A nanobody against a Bacteroides DUF2023 family protein, mutation by mutation

The surface covered by this nanobody, on a DUF2023 family protein from Bacteroides, consisted of an exposed beta strand and the helices and loops on either side of it. All structures and binding effects described here came from a model, and experiments might show something different.

Target sequence: MGNGGNIPGEVKIFMNHLYEFKKGVRNMVLYTVKREHEGFMTQRLENQDISYIIQEVGETKINLFFGKPECLEAIRHMILRPLNQLTPEEDFILGAMLGYDICQQCKRYCGKRRA

Starting nanobody: QVQLQESGGGLVQPGGSLRLSCAASGFISSIADQSWVRQAPGEGREWVSTINDDGSTTYYADSVEGRFTIARDNVKNTLYLLMDSLKSDDTAVYYCARSLRGGPRGKRVYWGQGTQVTVSS

Predicted complex (target, then binder):
Amino acid sequence: MGNGGNIPGEVKIFMNHLYEFKKGVRNMVLYTVKREHEGFMTQRLENQDISYIIQEVGETKINLFFGKPECLEAIRHMILRPLNQLTPEEDFILGAMLGYDICQQCKRYCGKRRA
Amino acid sequence: QVQLQESGGGLVQPGGSLRLSCAASGFISSIADQSWVRQAPGEGREWVSTINDDGSTTYYADSVEGRFTIARDNVKNTLYLLMDSLKSDDTAVYYCARSLRGGPRGKRVYWGQGTQVTVSS
């Protein structure tokens, strides 16, 4: 039997993010993905009473933030603009809240401050 | 689909006044709230003011309370920021932002391209 699944890789990644959130591995997720998957993802989040925010990224992609309401409220003003316009401090805070590797976040922060 | 266009910025002397406008175009669904933010050179964005979905409640940063007024005109689909008693510290690019409801649990955030306000003597 061939590898007969027709689920797009991006949807599989979303499902894993959702699983990790539901297990408590992280309290907020950011997933940058093609806009064509928005309907599926937001319907799944709505069905499970999970809060989310959609941010446009160019013509074809979105940033999907989902997580606990407290986390989304903490970043609401930060995300009123494209993420590439965050200050080095805001970028570090966001990465820490998303549970990214702290050593990588520190290297990224120090690099942005030296520039 | 939604595009936001700020206007009304310019050069003004301390103590002066300006009115910023933010017009929205494209399809407009259920509005959750509308905000102004600003960014001075070399700094992060500072939240300035928010007006809630039905216009009944307004919020202001301490740095502008009493001097700035947020208002909206639903007929023109336009958000305003009336700025009085301007100070040099108000120099910044001002951006409007809107949150639109996508469903009971979610929002979609849009922002404009900004308008420059310069306060100098």

Residues are numbered sequentially along each chain, not by an antibody scheme. At the start, the binder's CDR3 loop lay along the strand, with R105, K107 and V109 making backbone-to-backbone hydrogen bonds to target Y52 and I54. Framework residues R45, W47 and W111 covered the neighboring patch around target H77, L80 and R81, and D33 in CDR1 formed a salt bridge with target R76. Each candidate was made by mutating the best binder so far, called the parent, and was compared with it.

The first candidate, G106N in CDR3, was predicted to weaken binding. The glycine had only grazed target E46 and Y52, but with asparagine there the binder could not be placed with confidence. Glycine takes little room and allows unusual backbone angles, and either property may have mattered between two residues bonded to the strand.

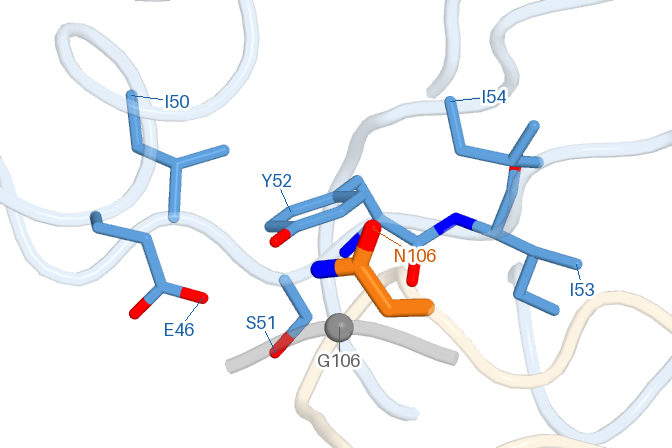
G106N is laid onto the parent's pose near target E46, Y52 and I54, with the old side chain gray, the new one orange and target residues blue. These views use one predicted model apiece and draw its polar contacts as dashes; the text follows the consensus of the predictions, so the two can differ.

P104Y, in the same loop, was predicted to be deleterious. The proline had made only glancing contact with target E46, and the variant had no reliable pose. Because proline restricts the backbone, its contribution may have been to the shape of the loop.

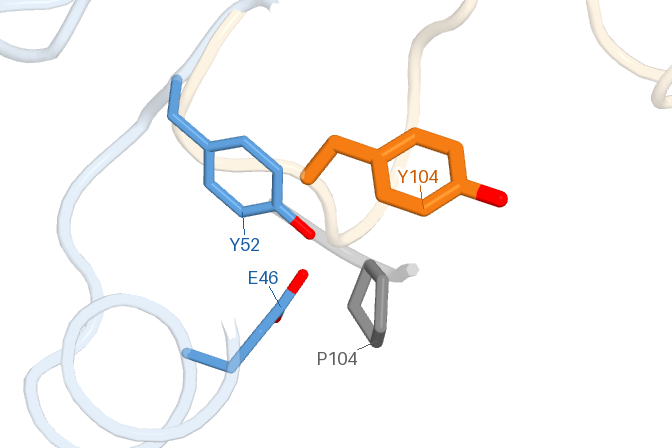
P104Y is overlaid on the parent's pose beside target E46 and Y52.

With S30G in CDR1, predicted binding was reduced. The serine had no consistent contact with the target, yet the variant's placement became uncertain. The contacts did not explain this result.

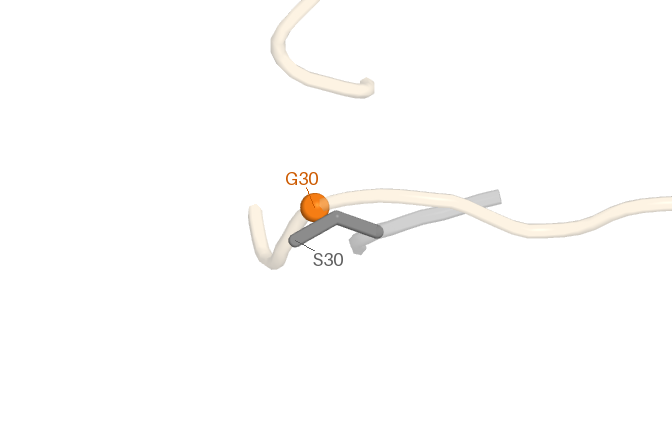
S30G is shown with no target residue close enough to draw.

The CDR3 mutation R105Y was computed to be unfavorable. The arginine had rested against target E46, D49, I50 and Y52, with hydrogen bonds that included S51 and the D49 backbone. Tyrosine gave no dependable pose, perhaps because its large, rigid ring fitted this polar turn less well.

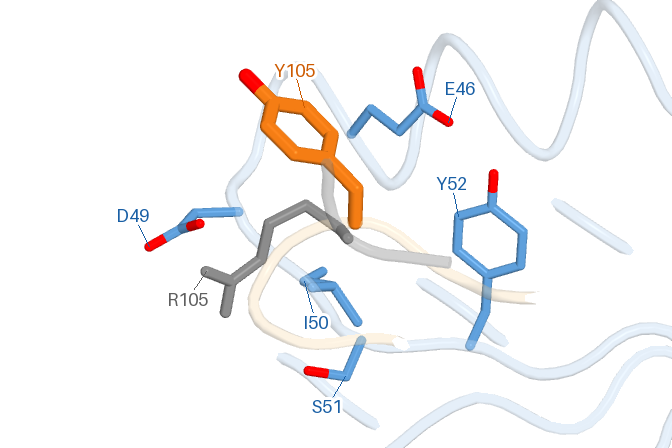
R105Y appears among target E46, D49, I50, S51 and Y52.

Further along CDR3, R108F was predicted to be damaging. The arginine had formed salt bridges with target E38 and E56 while lying against I54. Phenylalanine offers a nonpolar surface but cannot pair with carboxylates, a likely reason that no convincing complex emerged.

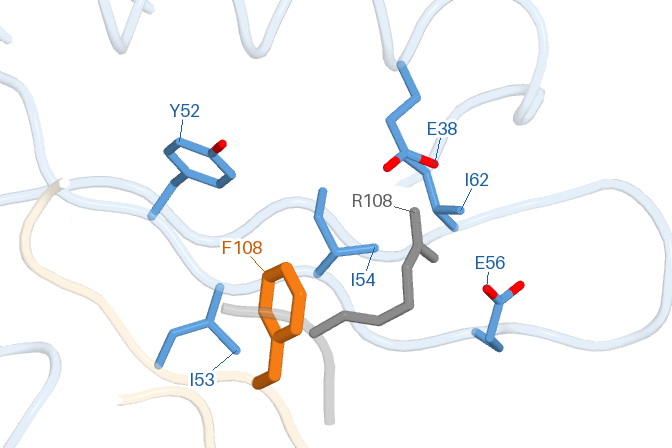
R108F is set on the parent's pose near target E38, I54 and E56.

A candidate combining I31S in CDR1 with G106N was predicted to be deleterious. Binder I31 had no steady partner on the target, and the double mutant could not be positioned reliably. G106N had behaved this way alone, so the effect of I31S remained unknown.

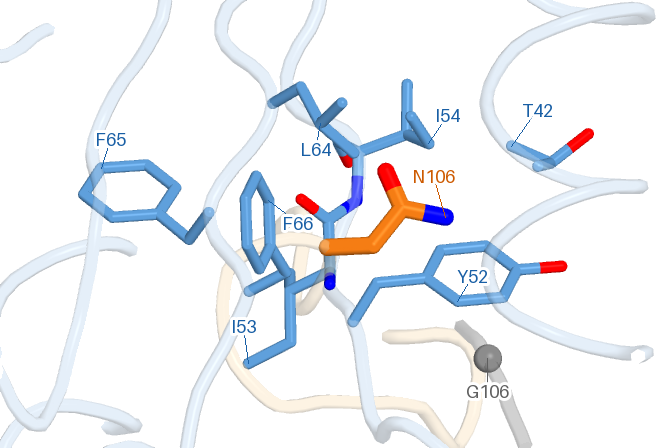
G106N is laid onto the parent's pose near target T42, Y52 and I54.

R108M reduced predicted binding. Methionine is long and flexible like arginine, but has no charge to offer target E38 and E56, and the pose again became uncertain. This suggested that a nonpolar chain able to reach target I54 was not enough. The starting design remained the parent.

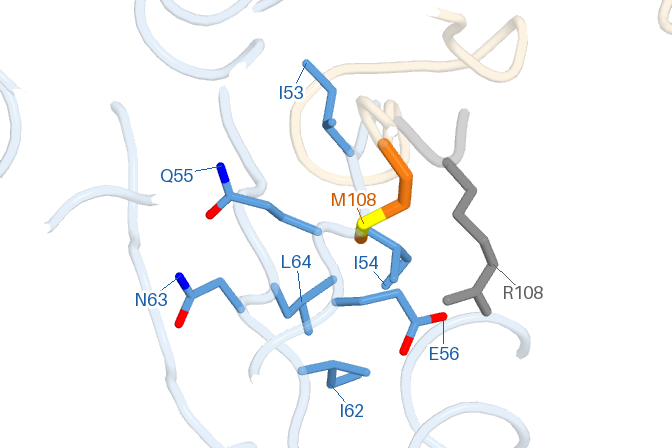
R108M is overlaid on the parent's pose beside target I54, Q55 and E56.

G102I, in CDR3, was predicted to strengthen binding greatly. Where glycine had scarcely reached target Y52, isoleucine packed against it. Covering an aromatic ring with a branched hydrocarbon shields nonpolar surface from water, which plausibly explained the gain. It came even though binder R105 lost its hydrogen bonds to target S51 and the D49 backbone, and binder W111 lost contact with target Q55. This candidate became the parent.

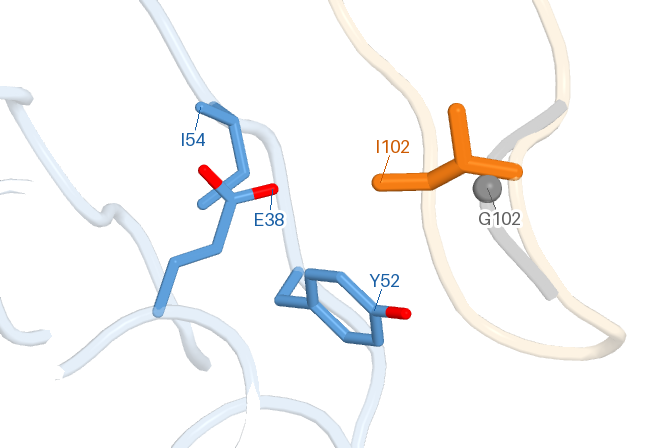
G102I is shown with target E38, Y52 and I54.

On that background, R108H was computed to be strongly unfavorable. The arginine had bridged target E38 and E56 despite the nearby positive charge of target R35, whereas histidine left the binder without a clear placement. Being shorter and mostly uncharged at neutral pH, histidine probably could not sustain those salt bridges.

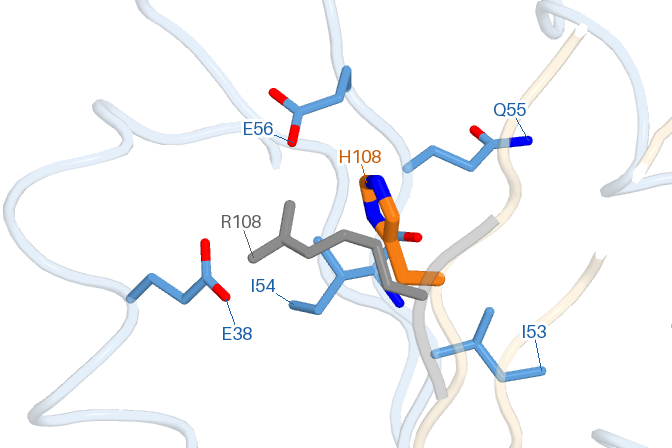
R108H is set on the parent's pose near target E38, I54 and E56.

Predicted binding was sharply reduced by G106Y. In this parent the glycine made a backbone hydrogen bond with target E46, and the tyrosine variant had no trustworthy pose. A backbone lying so close to the target may have left no room for a ring.

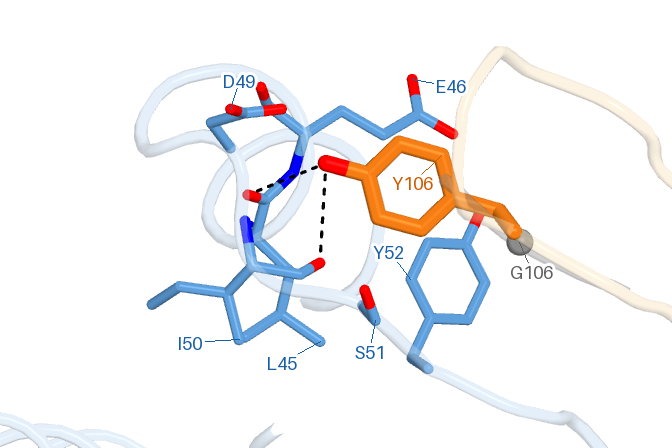
G106Y appears beside target L45, E46, D49 and Y52.

S35Y, in CDR1, was predicted to be beneficial. The small serine had only brushed target L80, while tyrosine lay against both H77 and L80, apparently filling space over that patch. Binder V109 and W111 also gained contact with target Q55. In exchange, binder D33 lost its salt bridge to target R76, and binder T50 no longer touched target H77. Y35 was carried forward with I102.

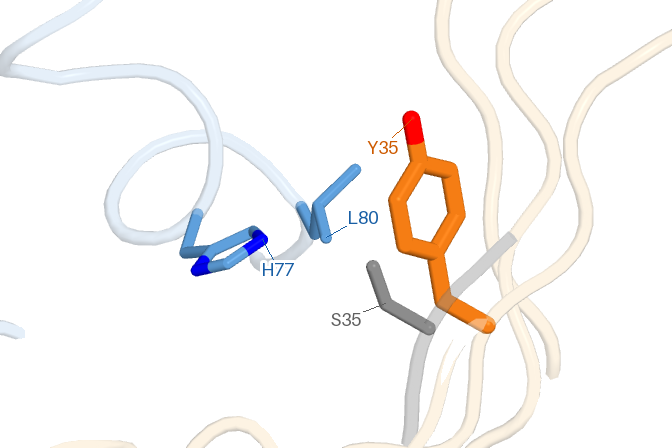
S35Y is shown with target H77 and L80.

R105Y, tried in this new parent, was predicted to weaken binding. This time the tyrosine kept the backbone hydrogen bonds, but the arginine's salt bridge with target D49 became a hydrogen bond, and packing against target Y52 was lost. Among the shifts elsewhere, binder D33 regained target R76, while binder V109 and W111 lost contact with target Q55 and P82, respectively. The bulky ring may have been accommodated at a cost to the wider fit.

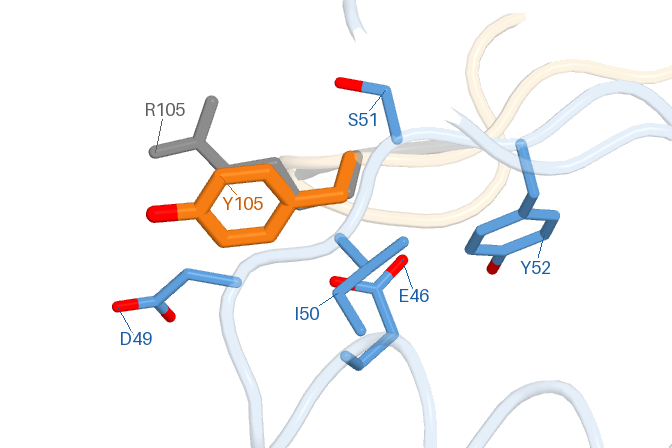
R105Y is drawn with target E46, D49, I50 and Y52.

Together, the CDR3 mutations G103S and G106N were predicted to be severely damaging. Both glycines had lightly touched target E46 and Y52, and without them no reliable complex was found. The earlier behavior of G106N made it a plausible cause, but the share due to G103S could not be separated.

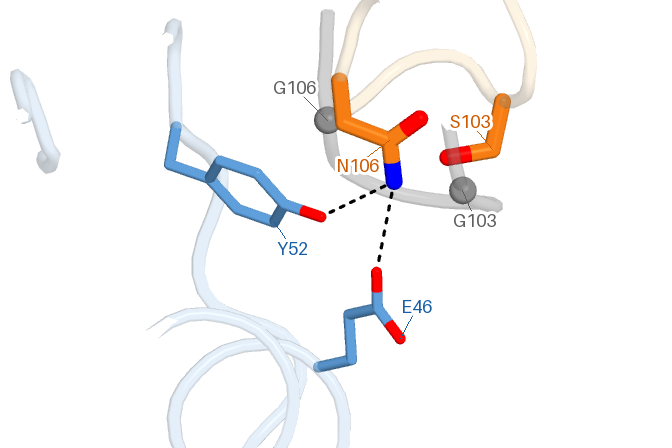
G103S and G106N appear near target E46 and Y52.

G106Y in the parent carrying Y35 was computed to be highly unfavorable. Here the glycine merely skimmed target E46 and Y52, yet tyrosine again left the pose unresolved. Sparse contacts evidently did not mean that a position was free to change.

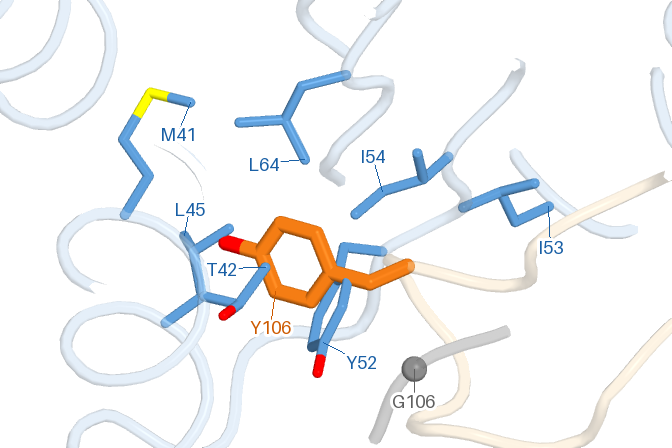
G106Y is laid onto the parent's pose near target T42, L45 and Y52.

Predicted binding was improved by the CDR3 pair R105H and K107E. Histidine kept the backbone bonds and most of the arginine's packing, though not that on target Y52, and made a hydrogen bond to target D49 in place of the salt bridge. The lysine had engaged the strand only through its backbone. Glutamate preserved those bonds, packed against target I53 and formed a salt bridge with R76, the target residue that binder D33 had released. Binder R45 also gained contact with target L86. The new charge pair was an appealing explanation, although this candidate alone could not divide the credit. Both mutations were kept.

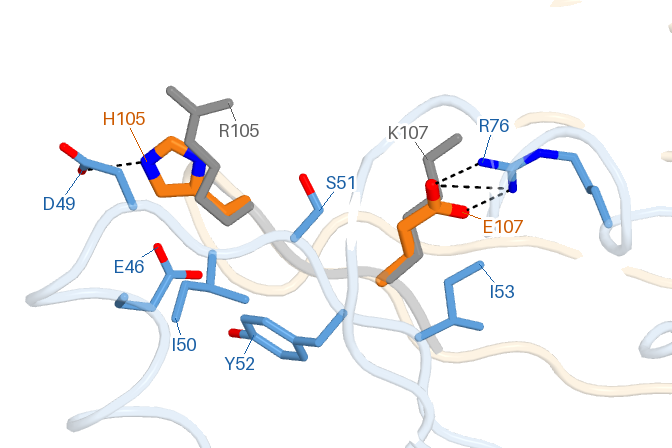
R105H and K107E are shown with target E46, D49, Y52, I53 and R76.

G106W was predicted to be strongly deleterious. The glycine had a backbone hydrogen bond with target E46, and tryptophan, the largest side chain, gave no credible pose. As with asparagine and tyrosine, crowding or backbone strain was a reasonable inference.

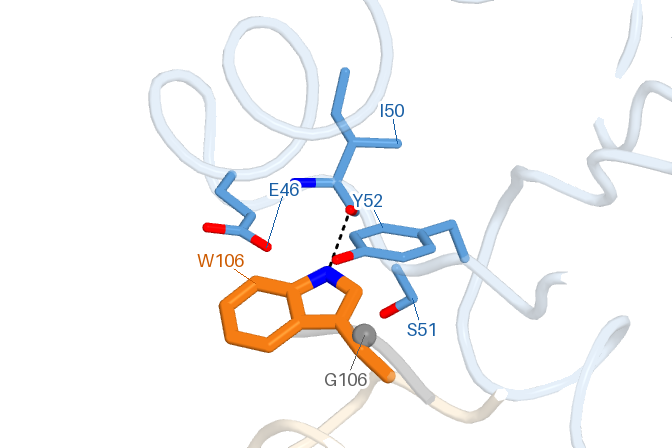
G106W appears beside target E46, I50, S51 and Y52.

The candidate carrying Y35K and P104E was predicted to weaken binding substantially. Lysine gave up the tyrosine's packing on target H77 and L80 and only grazed R76 and L80, while the glutamate made a backbone hydrogen bond with target E46. The framework contacts shifted too. Binder V37 lost target L80, and binder R45 lost target L86 and its bond to the R81 backbone, ending up near that arginine's positive charge. A new hydrogen bond from binder Q39 to target R81 was among the gains that failed to compensate. Uncovering the L80 patch may have been costly, but neither mutation was tested alone.

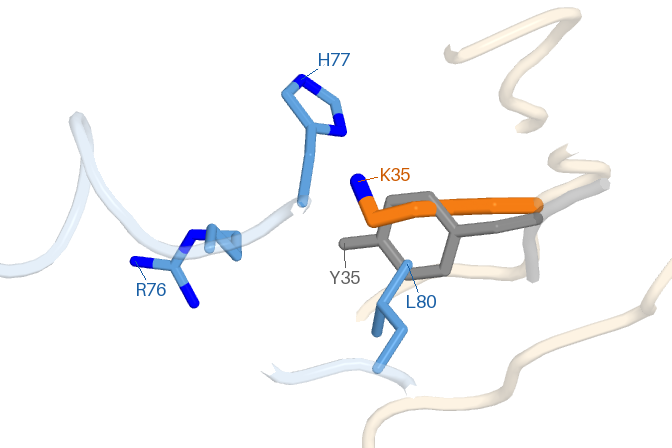
Y35K is drawn with target R76, H77 and L80.

E107K, which restored the lysine while keeping H105, reduced predicted binding. The backbone bonds to the strand survived, but the salt bridge with target R76 and the packing on I53 disappeared. Binder R45 lost contacts with target L86 and E90, and binder Y95 with target R81, although binder W47 gained a hydrogen bond to target H77. This reversal isolated position 107 and supported a real contribution from glutamate in the model, probably through its charge. It did not establish whether H105 helped.

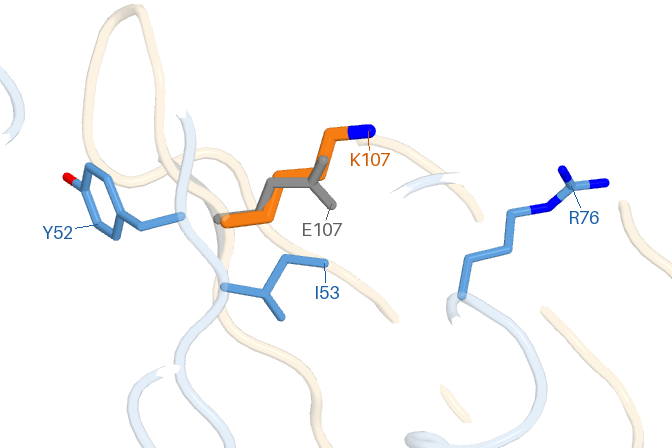
E107K is shown with target Y52, I53 and R76.

In the parent carrying H105 and E107, G106Y was predicted to be very damaging. The glycine's backbone had been hydrogen-bonded to target E46, and the variant could not be placed with any certainty. Changing both neighbors had apparently done nothing to make a ring acceptable here.

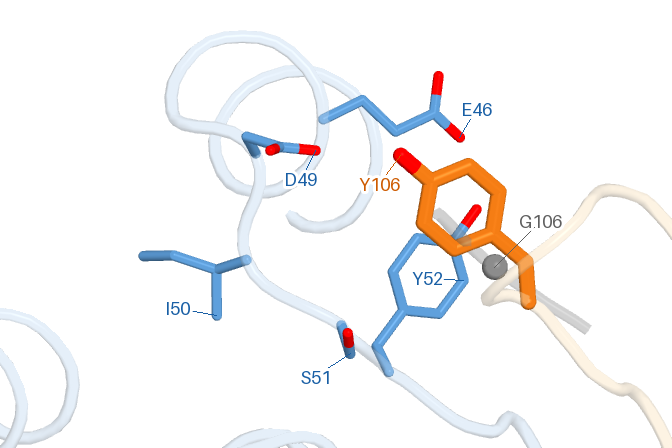
G106Y appears among target E46, D49, I50, S51 and Y52.

The best design overall carried S35Y, G102I, R105H and K107E. Its predicted binding was greatly improved over the start, and its interface was modelled with confidence.

Final nanobody: QVQLQESGGGLVQPGGSLRLSCAASGFISSIADQYWVRQAPGEGREWVSTINDDGSTTYYADSVEGRFTIARDNVKNTLYLLMDSLKSDDTAVYYCARSLRIGPHGERVYWGQGTQVTVSS

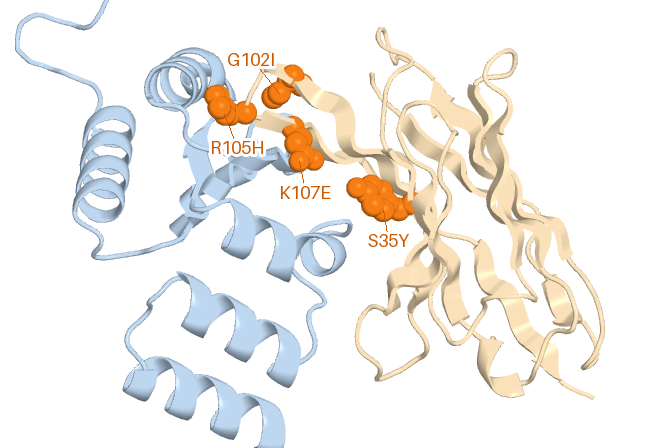
The whole final complex shows the target in pale blue and the binder in pale orange, with side chains that differ from the start as orange spheres.

Against this target, the predictions favored a CDR3 that paired with the exposed strand at Y52 and I54 through the backbones of binder positions 105, 107 and 109. Around that pairing, they favored a hydrophobic side chain at 102 to cover target Y52, an acidic one at 107 to meet target R76, and arginine at 108 to reach target E38 and E56. Position 105 accommodated arginine or, alongside E107, histidine next to target D49. On the adjoining patch, the preferred binder placed an aromatic ring at 35 over target H77 and L80, while its V37, R45, W47, Y95, A97 and W111 covered the surface around target H77, L80 and R81.

The predictions argued against replacing the binder's G106, where every side chain tried was unfavorable, and against giving up the positive charge at 108. They also disfavored tyrosine at 104 or 105, glycine at 30, and lysine at 35 combined with glutamate at 104.